# Nanobody replacements against an LTXXQ motif family protein

The starting design is a nanobody (VHH) that sits against a mostly helical surface of an LTXXQ motif family protein from Flavobacteriaceae, using all three CDR loops and part of its framework. Every structure and binding change here is a computer prediction, with nothing measured experimentally.

Target sequence: MKKIFFSTLFLFAISNVTFAQEKKEADAKTLAKAELNELVAEITLDNSLENGLYMLLVYKHDALAKATSDNERNAVYETMKSKLDGSLTPEQLKKLKSNKKLYENLIK

Starting design: QLQLVESGGGLVQAGGSMRLSCAASGSVDSVWQGWHRQAPGKQRELVAAIFDDLTFYDDSVKGRFTISRDNTKNTVYLQMNSLKVEDTAVYYCARHAQLRGGKTYWGQGTQVTVSS

This is the structural model for those sequences.
């Protein structure tokens, strides 16, 4: 009885971990798409850059979902600021930063 | 002024491996570099991208393809392993140059054909 229960509990725990990872990845894409839609409403991007920034936003949400400390989360925010600022022309960045709420939401 | 030249395409059997190269000539100030592909009758889709130390992959190629960069040769690579027939496409490298008005530059494309 105990051996069977322990084996069943172990298999159940493995399945739950796999399901949670799949859900986090789907949530990251959904959140990233919503943020990308807000970004392209604010500034014009070509399709190649738009696709790249989508993937960067997916990276952000995936990394934040996996983060277990404030240090890890802050490292993600710094990465997002560096990569987002570095992806835009000065004119695009000025336009984006004029919407402070959107800019902060894209980074964090 | 910026020219991208792909090489390394060709015919390979399913399960095989192939490495594509994309050499840039001319002055380059690129923030995003990547590989796209276009299968017959389909739209061009992003396959893999690299930005500094970050790499990104389409779900269909994760775990099988690896993008990398050699800055000393100004070259971006796509290592393709465990190739499938559905990977058959023309592969294009691309670079997005931030300071040149945010424009994307494309290579000429290289055919990859995976036979069963």
């Amino acid at each position: 009885m105990k051996k069977i229960f322990f084996s069943t509990l172990f298999l159940f725990a493995i399945s739950n971990v796999t399901f949670a990872q799949e859900k986090k990845e789907a949530d990251a894409k959904t959140l990233a798409k919503a943020e990308l839609n807000e970004l392209v409403a604010e500034i014009t991007l070509d399709n190649s850059l738009e696709n790249g920034l989508y993937m960067l936003l997916v990276y952000k949400h995936d990394a934040l979902a996996k983060a277990t400390s404030d240090n890890e989360r802050n490292a993600v925010y710094e990465t997002m600021k560096s990569k987002l600022d570095g992806s835009l022309t000065p004119e695009q960045l000025k336009k984006l930063k004029s919407n402070k709420k959107l800019y902060e939401n894209l980074i964090k | 002024q910026l020219q991208l030249v792909e090489s390394g395409g060709g015919l390979v059997q399913a399960g095989g491996s192939m490495r594509l190269s994309c050499a840039a000539s001319g002055s380059v100030d690129s923030v995003w570099q990547g590989w796209h592909r276009q299968a017959p009758g389909k739209q061009r889709e992003l396959v893999a991208a690299i930005f500094d130390d970050l790499t990104f992959y389409d779900d269909s190629v994760k775990g099988r393809f690896t993008i990398s960069r050699d800055n000393t040769k100004n070259t971006v690579y796509l290592q393709m392993n465990s190739l499938k027939v559905e990977d058959t496409a023309v592969y294009y490298c691309a670079r997005h140059a931030q300071l040149r008005g945010g424009k994307t530059y494309w290579g000429q494309g290289t055919q990859v054909t995976v036979s069963s």

Residues are numbered sequentially along each chain, without an antibody scheme.

In CDR1, binder Trp32 rests on target Gly52 and Leu56 and hydrogen-bonds to Ser87. CDR2 surrounds target Lys83 with binder Phe51, Asp52, Asp53 and Leu54, while binder Phe56 covers target Met55, Leu56 and Tyr59. CDR3 reaches target Asp46, Ser48, Leu49 and Leu88. Each design below is made from, and compared with, the best one so far, called the template.

## 1. F51D

Q: What does aspartate do at binder position 51 in CDR2?

A: F51D is computed to be unfavorable. Asp51 keeps the phenylalanine's contact with target Lys83 and adds a salt bridge, but the binder shifts. Despite new contacts with target Tyr54 and Met55, binder Trp32 loses its hydrogen bond and binder Phe56 leaves target Leu56 and Tyr59. These losses may outweigh the charge pair.

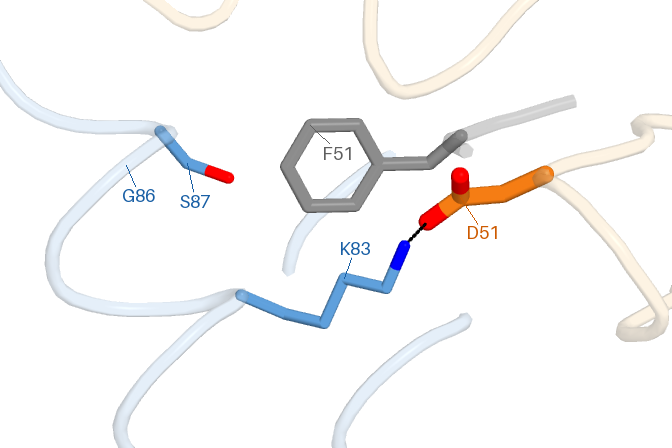
F51D beside target Lys83, Gly86 and Ser87, with the old side chain gray, the new one orange and target residues blue. The close-ups each come from a single predicted structure, whose polar contacts are dashed; the text counts only contacts that most of the models share.

## 2. F51K

Q: How does lysine fare at the same position?

A: F51K is expected to reduce affinity sharply. No reliable pose emerges, so the new contacts are unknown. A positive charge where Phe51 meets target Lys83 plausibly causes repulsion.

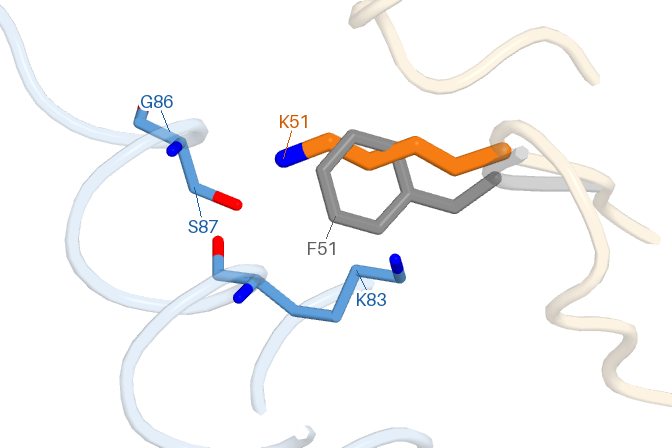
F51K overlaid on the template's pose, near target Lys83, Gly86 and Ser87.

## 3. L54V and G101Y

Q: What follows from pairing L54V in CDR2 with G101Y in CDR3?

A: The pair is computed to be strongly unfavorable. In the template, binder Leu54 lies against target Tyr59 and Lys83, and binder Gly101 grazes target Thr89. The new design cannot be placed with confidence, and neither replacement can be blamed alone.

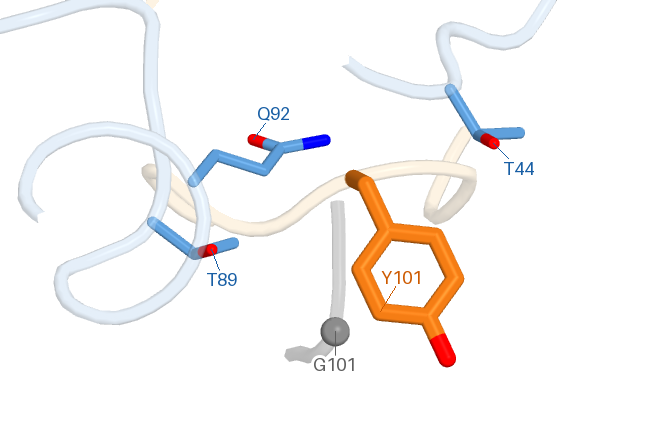
G101Y overlaid on the template's pose, near target Thr44, Thr89 and Gln92.

## 4. Q98N

Q: What if the amide side chain at CDR3 position 98 is one carbon shorter?

A: Q98N is expected to enhance affinity, and this design becomes the template. Binder Gln98 touches target Leu88 and hydrogen-bonds to its backbone. Asn98 keeps both interactions, adding a bond to the backbone of target Gly86 and contact with Ser87. The shorter reach seems to fit this helix end better.

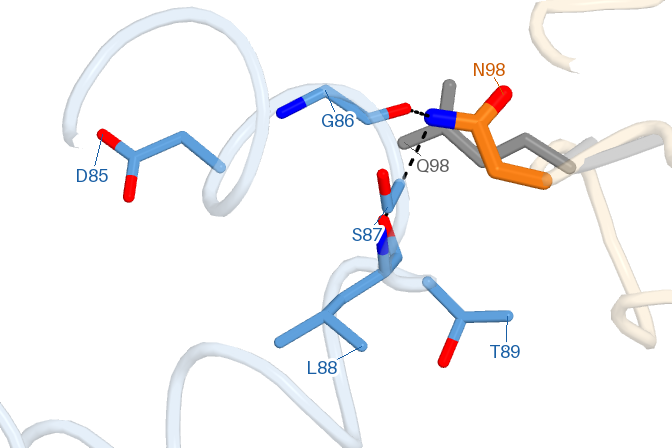
Q98N beside the target stretch from Asp85 to Thr89.

## 5. N98D

Q: How does an acid compare with that amide?

A: A large predicted drop in affinity follows N98D. Binder Asp98 only rests against target Gly86, with both backbone bonds gone. The pose moves, and binder Trp32 loses target Leu56 and Ser87. Aspartate resembles asparagine in shape but lacks its hydrogen-bond donor, which the target's backbone carbonyls probably need.

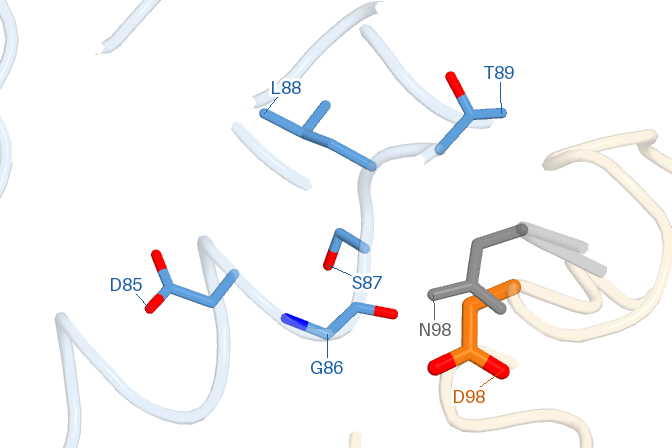
N98D with target Gly86, Ser87 and Leu88.

## 6. G102D

Q: What happens when CDR3 Gly102 becomes aspartate?

A: G102D is computed to be highly unfavorable. The glycine only brushes target Asp46 and Thr89, whereas Asp102 touches and hydrogen-bonds to target Gln92 and the Asp46 backbone. It also brings its negative charge close to that of Asp46. Repulsion, or lost loop flexibility, may cost more than the new bonds return.

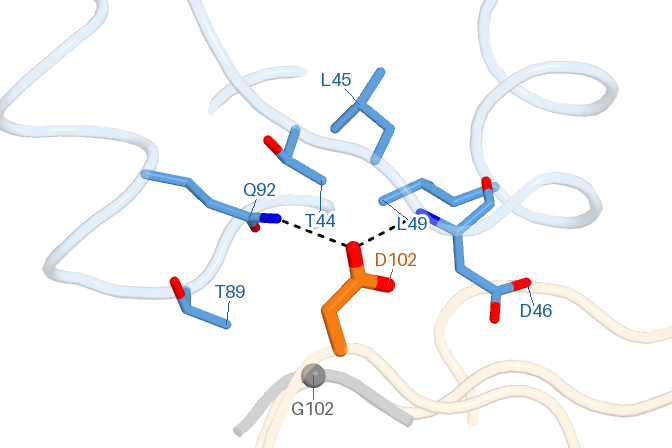
G102D among target Asp46, Thr89 and Gln92.

## 7. F56L

Q: How does leucine compare with phenylalanine at CDR2 position 56?

A: F56L is computed to be favorable and is carried forward. Binder Leu56 covers the same target residues as the ring: Met55, Leu56 and Tyr59. Nearby, binder Phe51 gains contact with target Leu56, while binder Asp52 loses its packing against target Lys83 but keeps the salt bridge. The smaller side chain may let CDR2 settle more comfortably on this hydrophobic patch.

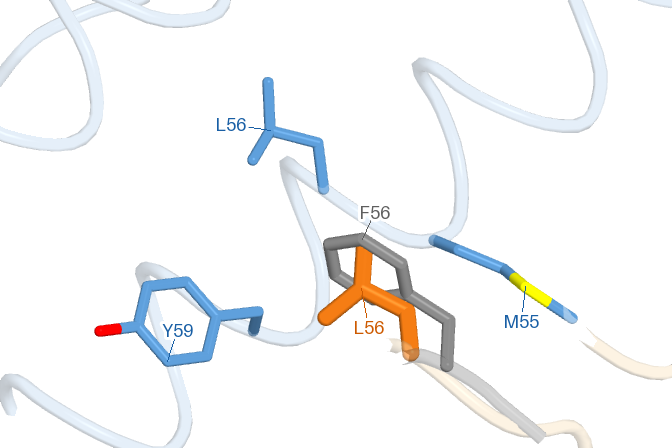
F56L against target Met55, Leu56 and Tyr59.

## 8. L54I

Q: What does moving the side-chain branch do at CDR2 position 54?

A: L54I is expected to reduce affinity. Both isomers touch target Tyr59, but isoleucine trades target Lys83 for Thr79. Leucine's shape may be better suited to lying along the lysine's hydrocarbon stem.

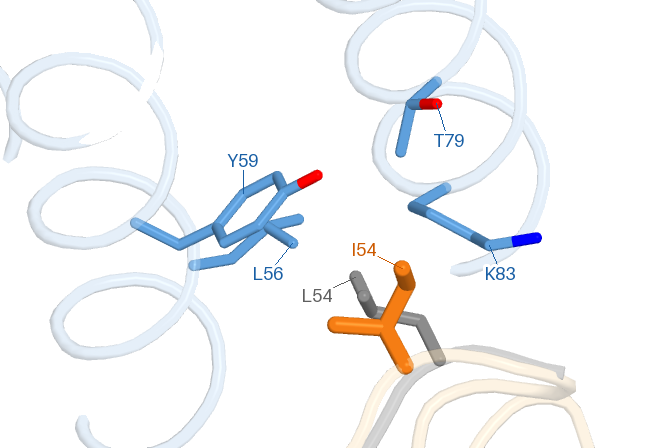
L54I with target Tyr59, Thr79 and Lys83.

## 9. G101R

Q: What is the effect of arginine at CDR3 position 101?

A: G101R is computed to be roughly neutral, and the template stays. Like glycine, arginine hardly meets target Thr89, so its charge probably finds no partner. Binder Asn98 loses contact with target Ser87 at no evident cost.

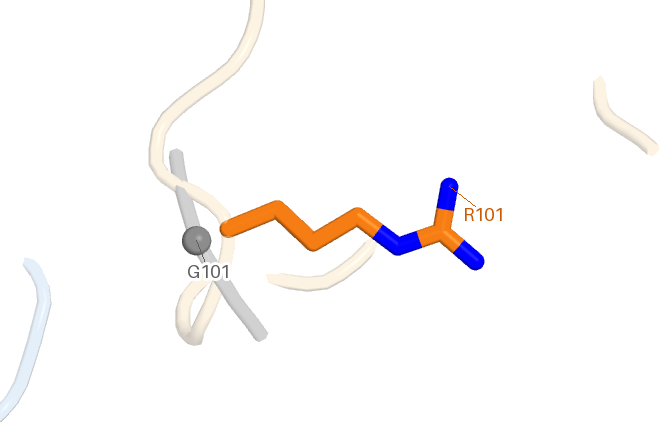
G101R, with no target residue near enough to draw.

## 10. D52S

Q: What if CDR2 Asp52 becomes serine?

A: D52S leaves predicted affinity about the same and is not kept. The salt bridge to target Lys83 gives way to a glancing contact. That bridge apparently adds little, perhaps because water competes for both charges.

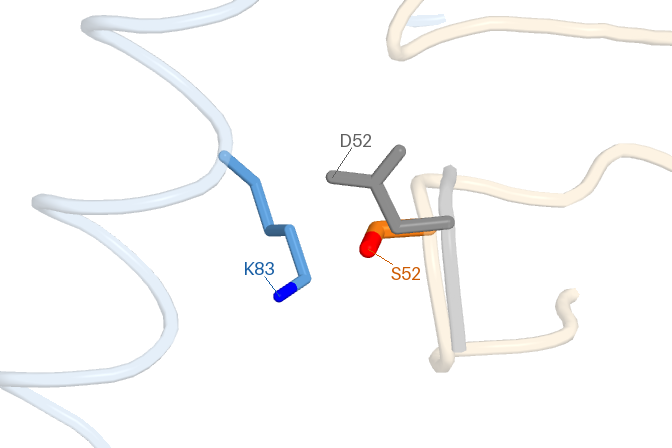
D52S beside target Lys83.

## 11. F51Y and L99T

Q: How do F51Y in CDR2 and L99T in CDR3 fare together?

A: They are expected to enhance affinity, and both enter the template. Binder Tyr51 stays on target Lys83 and exchanges target Leu56 for Gly86, while binder Asn98 loses its packing on target Ser87. Binder residue 99 has no lasting target contact before or after. The tyrosine is the visible interface change, but an indirect effect of threonine on the loop cannot be excluded.

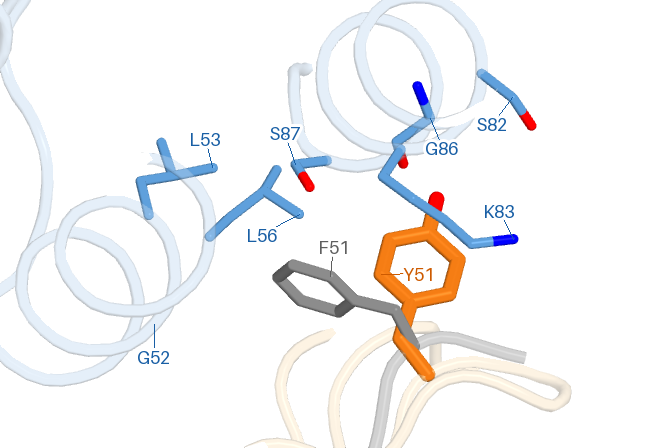
F51Y among target Leu56, Lys83 and Gly86.

## 12. L56W and G101Y

Q: What comes of two aromatic replacements, L56W in CDR2 and G101Y in CDR3?

A: This design is computed to be very unfavorable. Binder Trp56 keeps target Met55 but loses Leu56 and Tyr59, and binder Trp106 leaves target Ser48. Binder Tyr101, like the glycine, only skims target Thr89. A poor fit of the bulky indole is the likelier cause, though it is not isolated.

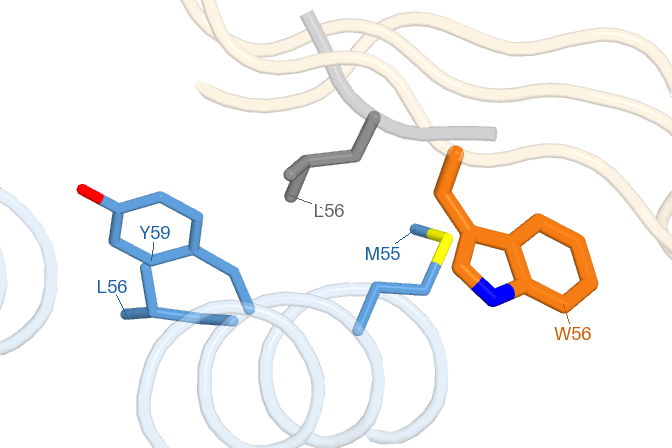
L56W with target Met55, Leu56 and Tyr59.

## 13. T104L

Q: What does leucine do in place of CDR3 Thr104?

A: Affinity is expected to fall with T104L. Threonine hydrogen-bonds to target Asp46 and touches Ser48; leucine touches both but makes no such bond. Binder Asn98 also loses its bond to target Gly86. A hydroxyl seems a better neighbor for the target's carboxylate than a hydrocarbon.

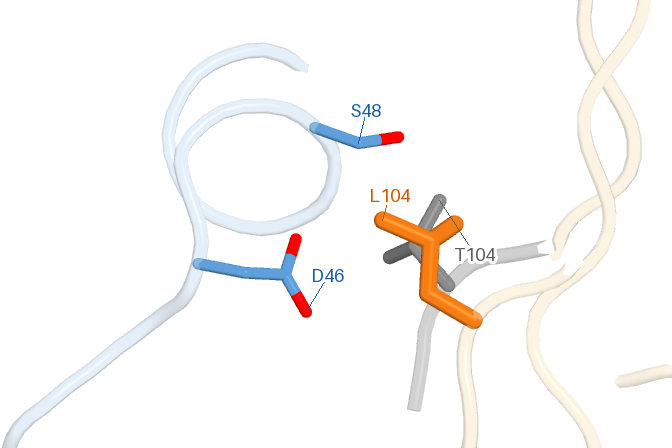
T104L beside target Asp46 and Ser48.

## 14. N98D and G101L

Q: What results from combining N98D and G101L in CDR3?

A: The combination is computed to be unfavorable. Binder Asp98 gives up the backbone bonds to target Gly86 and Leu88, and binder His96 loses a hydrogen bond that the template makes to target Asp46. Binder residue 101 still scarcely reaches target Thr89. The pattern echoes design 5, although the milder penalty cannot be credited to Leu101, since the template also differs.

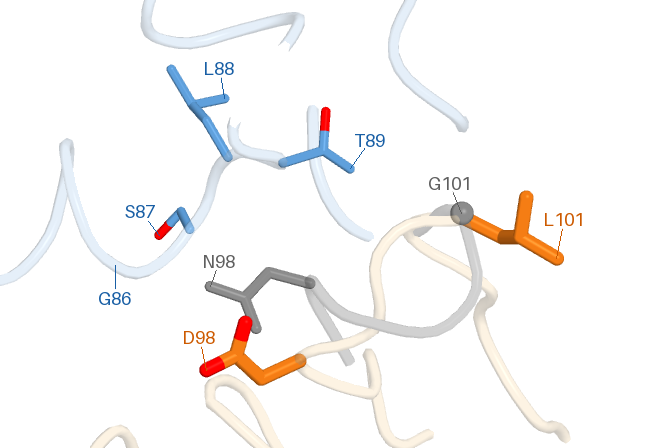
N98D and G101L near target Gly86 through Thr89.

## 15. W32F and N98F

Q: What if CDR1 Trp32 and CDR3 Asn98 both become phenylalanine?

A: W32F with N98F is expected to reduce affinity greatly. Binder Phe32 keeps target Gly52 and gains Ser48, but loses Leu56 and the Ser87 bond. Binder Phe98 lies on target Gly86 and Ser87 without backbone bonds. The pose shifts, and binder Asp52 and His96 lose their polar links. Both replacements remove side-chain donors, so either could be responsible.

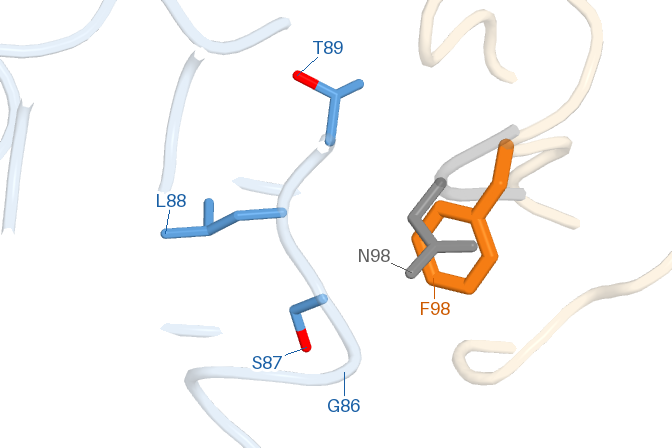
N98F beside target Gly86, Ser87 and Leu88.

## 16. L56Y

Q: How does tyrosine fare at CDR2 position 56?

A: L56Y is computed to be strongly unfavorable. Like tryptophan, it retains target Met55 and loses Leu56 and Tyr59; binder His96 also loses its bond to target Asp46. Since phenylalanine can cover the whole patch, the hydroxyl's added length or polarity probably worsens the fit.

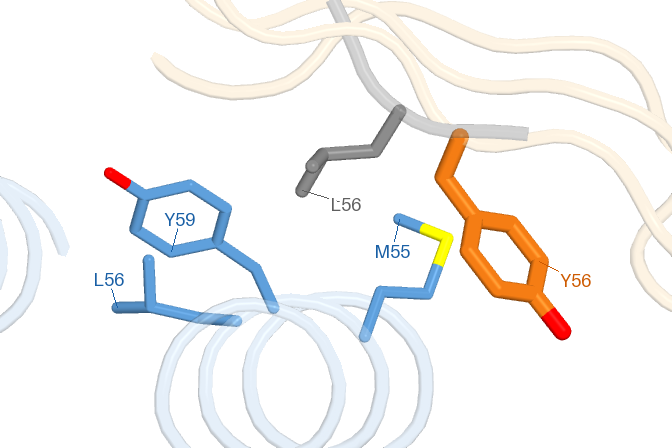
L56Y with target Met55, Leu56 and Tyr59.

## 17. Y51W

Q: What does a larger ring do at CDR2 position 51?

A: Y51W is expected to reduce affinity. Binder Trp51 keeps target Lys83, swaps Gly86 for Gly52 and hydrogen-bonds to Ser87. Binder Trp32 loses target Ser87 and Leu56, meeting Ser48 and Leu49 instead, and binder Asp52 loses its salt bridge. The new indole appears to compete for Trp32's place.

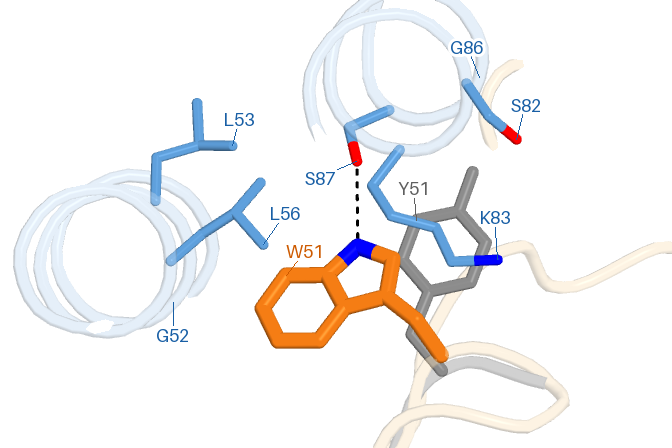
Y51W among target Gly52, Lys83 and Ser87.

## 18. D58L and H96L

Q: What happens with leucines at CDR2 position 58 and CDR3 position 96?

A: Together, D58L and H96L are computed to be unfavorable. Binder Leu58 makes fuller contact with target Met55 than aspartate does. Binder Leu96 keeps target Leu49 and adds Ser87 but forfeits the Asp46 bond, while binder Trp32 leaves target Gly52. The extra packing may not repay those losses, though the two effects cannot be separated.

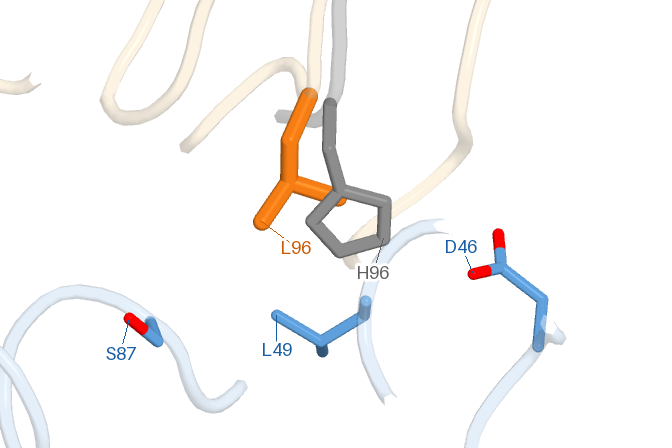
H96L with target Asp46, Leu49 and Ser87.

## 19. Y51S and G101T

Q: How do small hydroxyl side chains fare at CDR2 position 51 and CDR3 position 101?

A: Predicted affinity drops with Y51S and G101T. Binder Ser51 touches and hydrogen-bonds to target Lys83 but loses Gly86, and binder residue 101 remains at the fringe of target Thr89. Although new contacts form elsewhere, binder Trp32 leaves target Gly52, and binder His96 and Asn98 lose their bonds to target Asp46 and Gly86, respectively. Removal of the ring is a plausible but unisolated cause.

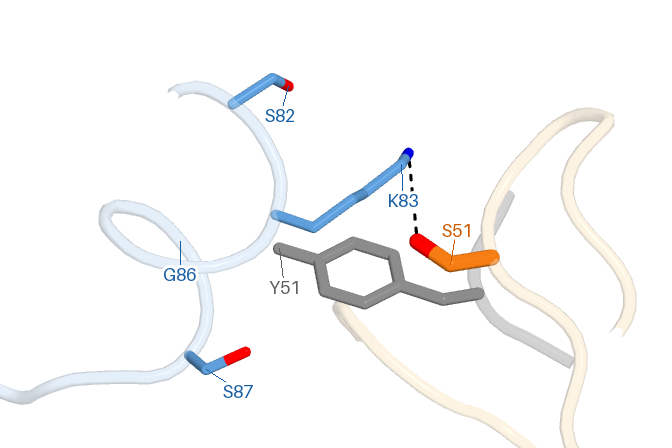
Y51S beside target Ser82, Lys83, Gly86 and Ser87.

## What this target wants from a binder

The best overall is design 11, carrying F51Y, F56L, Q98N and L99T. It is computed to be far more favorable than the start, with a confidently predicted interface.

Final design: QLQLVESGGGLVQAGGSMRLSCAASGSVDSVWQGWHRQAPGKQRELVAAIYDDLTLYDDSVKGRFTISRDNTKNTVYLQMNSLKVEDTAVYYCARHANTRGGKTYWGQGTQVTVSS

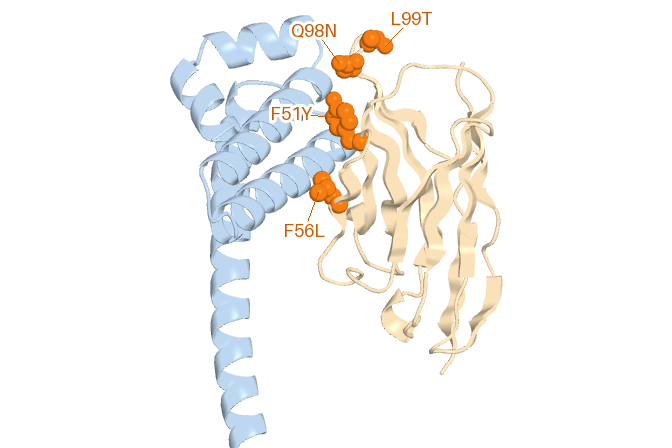
The final complex, with the target pale blue, the binder pale orange and side chains that differ from the start as orange spheres.

The predictions favor a short, neutral amide at binder position 98, where asparagine bonds to the backbone of target Gly86 and Leu88. At binder position 56 they favor leucine over aromatic rings for the patch of target Met55, Leu56 and Tyr59. Around target Lys83, shape seems to matter more than extra charge pairing: the binder does best with a single aromatic ring at 51 and leucine at 54, while the salt bridge from its Asp52 appears dispensable.

The favored design also keeps binder Trp32 on target Gly52, Leu56 and Ser87, and binder His96 and Thr104 as hydrogen-bond partners for target Asp46. In the framework, binder Leu46 meets target Asn51 and Met55, binder His36 and Trp106 meet target Ser48, and binder Asp59 pairs with target Lys29, though no replacement tests these contacts. Binder position 101 offers little direct contact.

The predictions argue against like charges beside target Lys83 or Asp46, oversized rings at binder positions 51 and 56, and replacements that trade CDR3's hydrogen bonds for hydrophobic contact.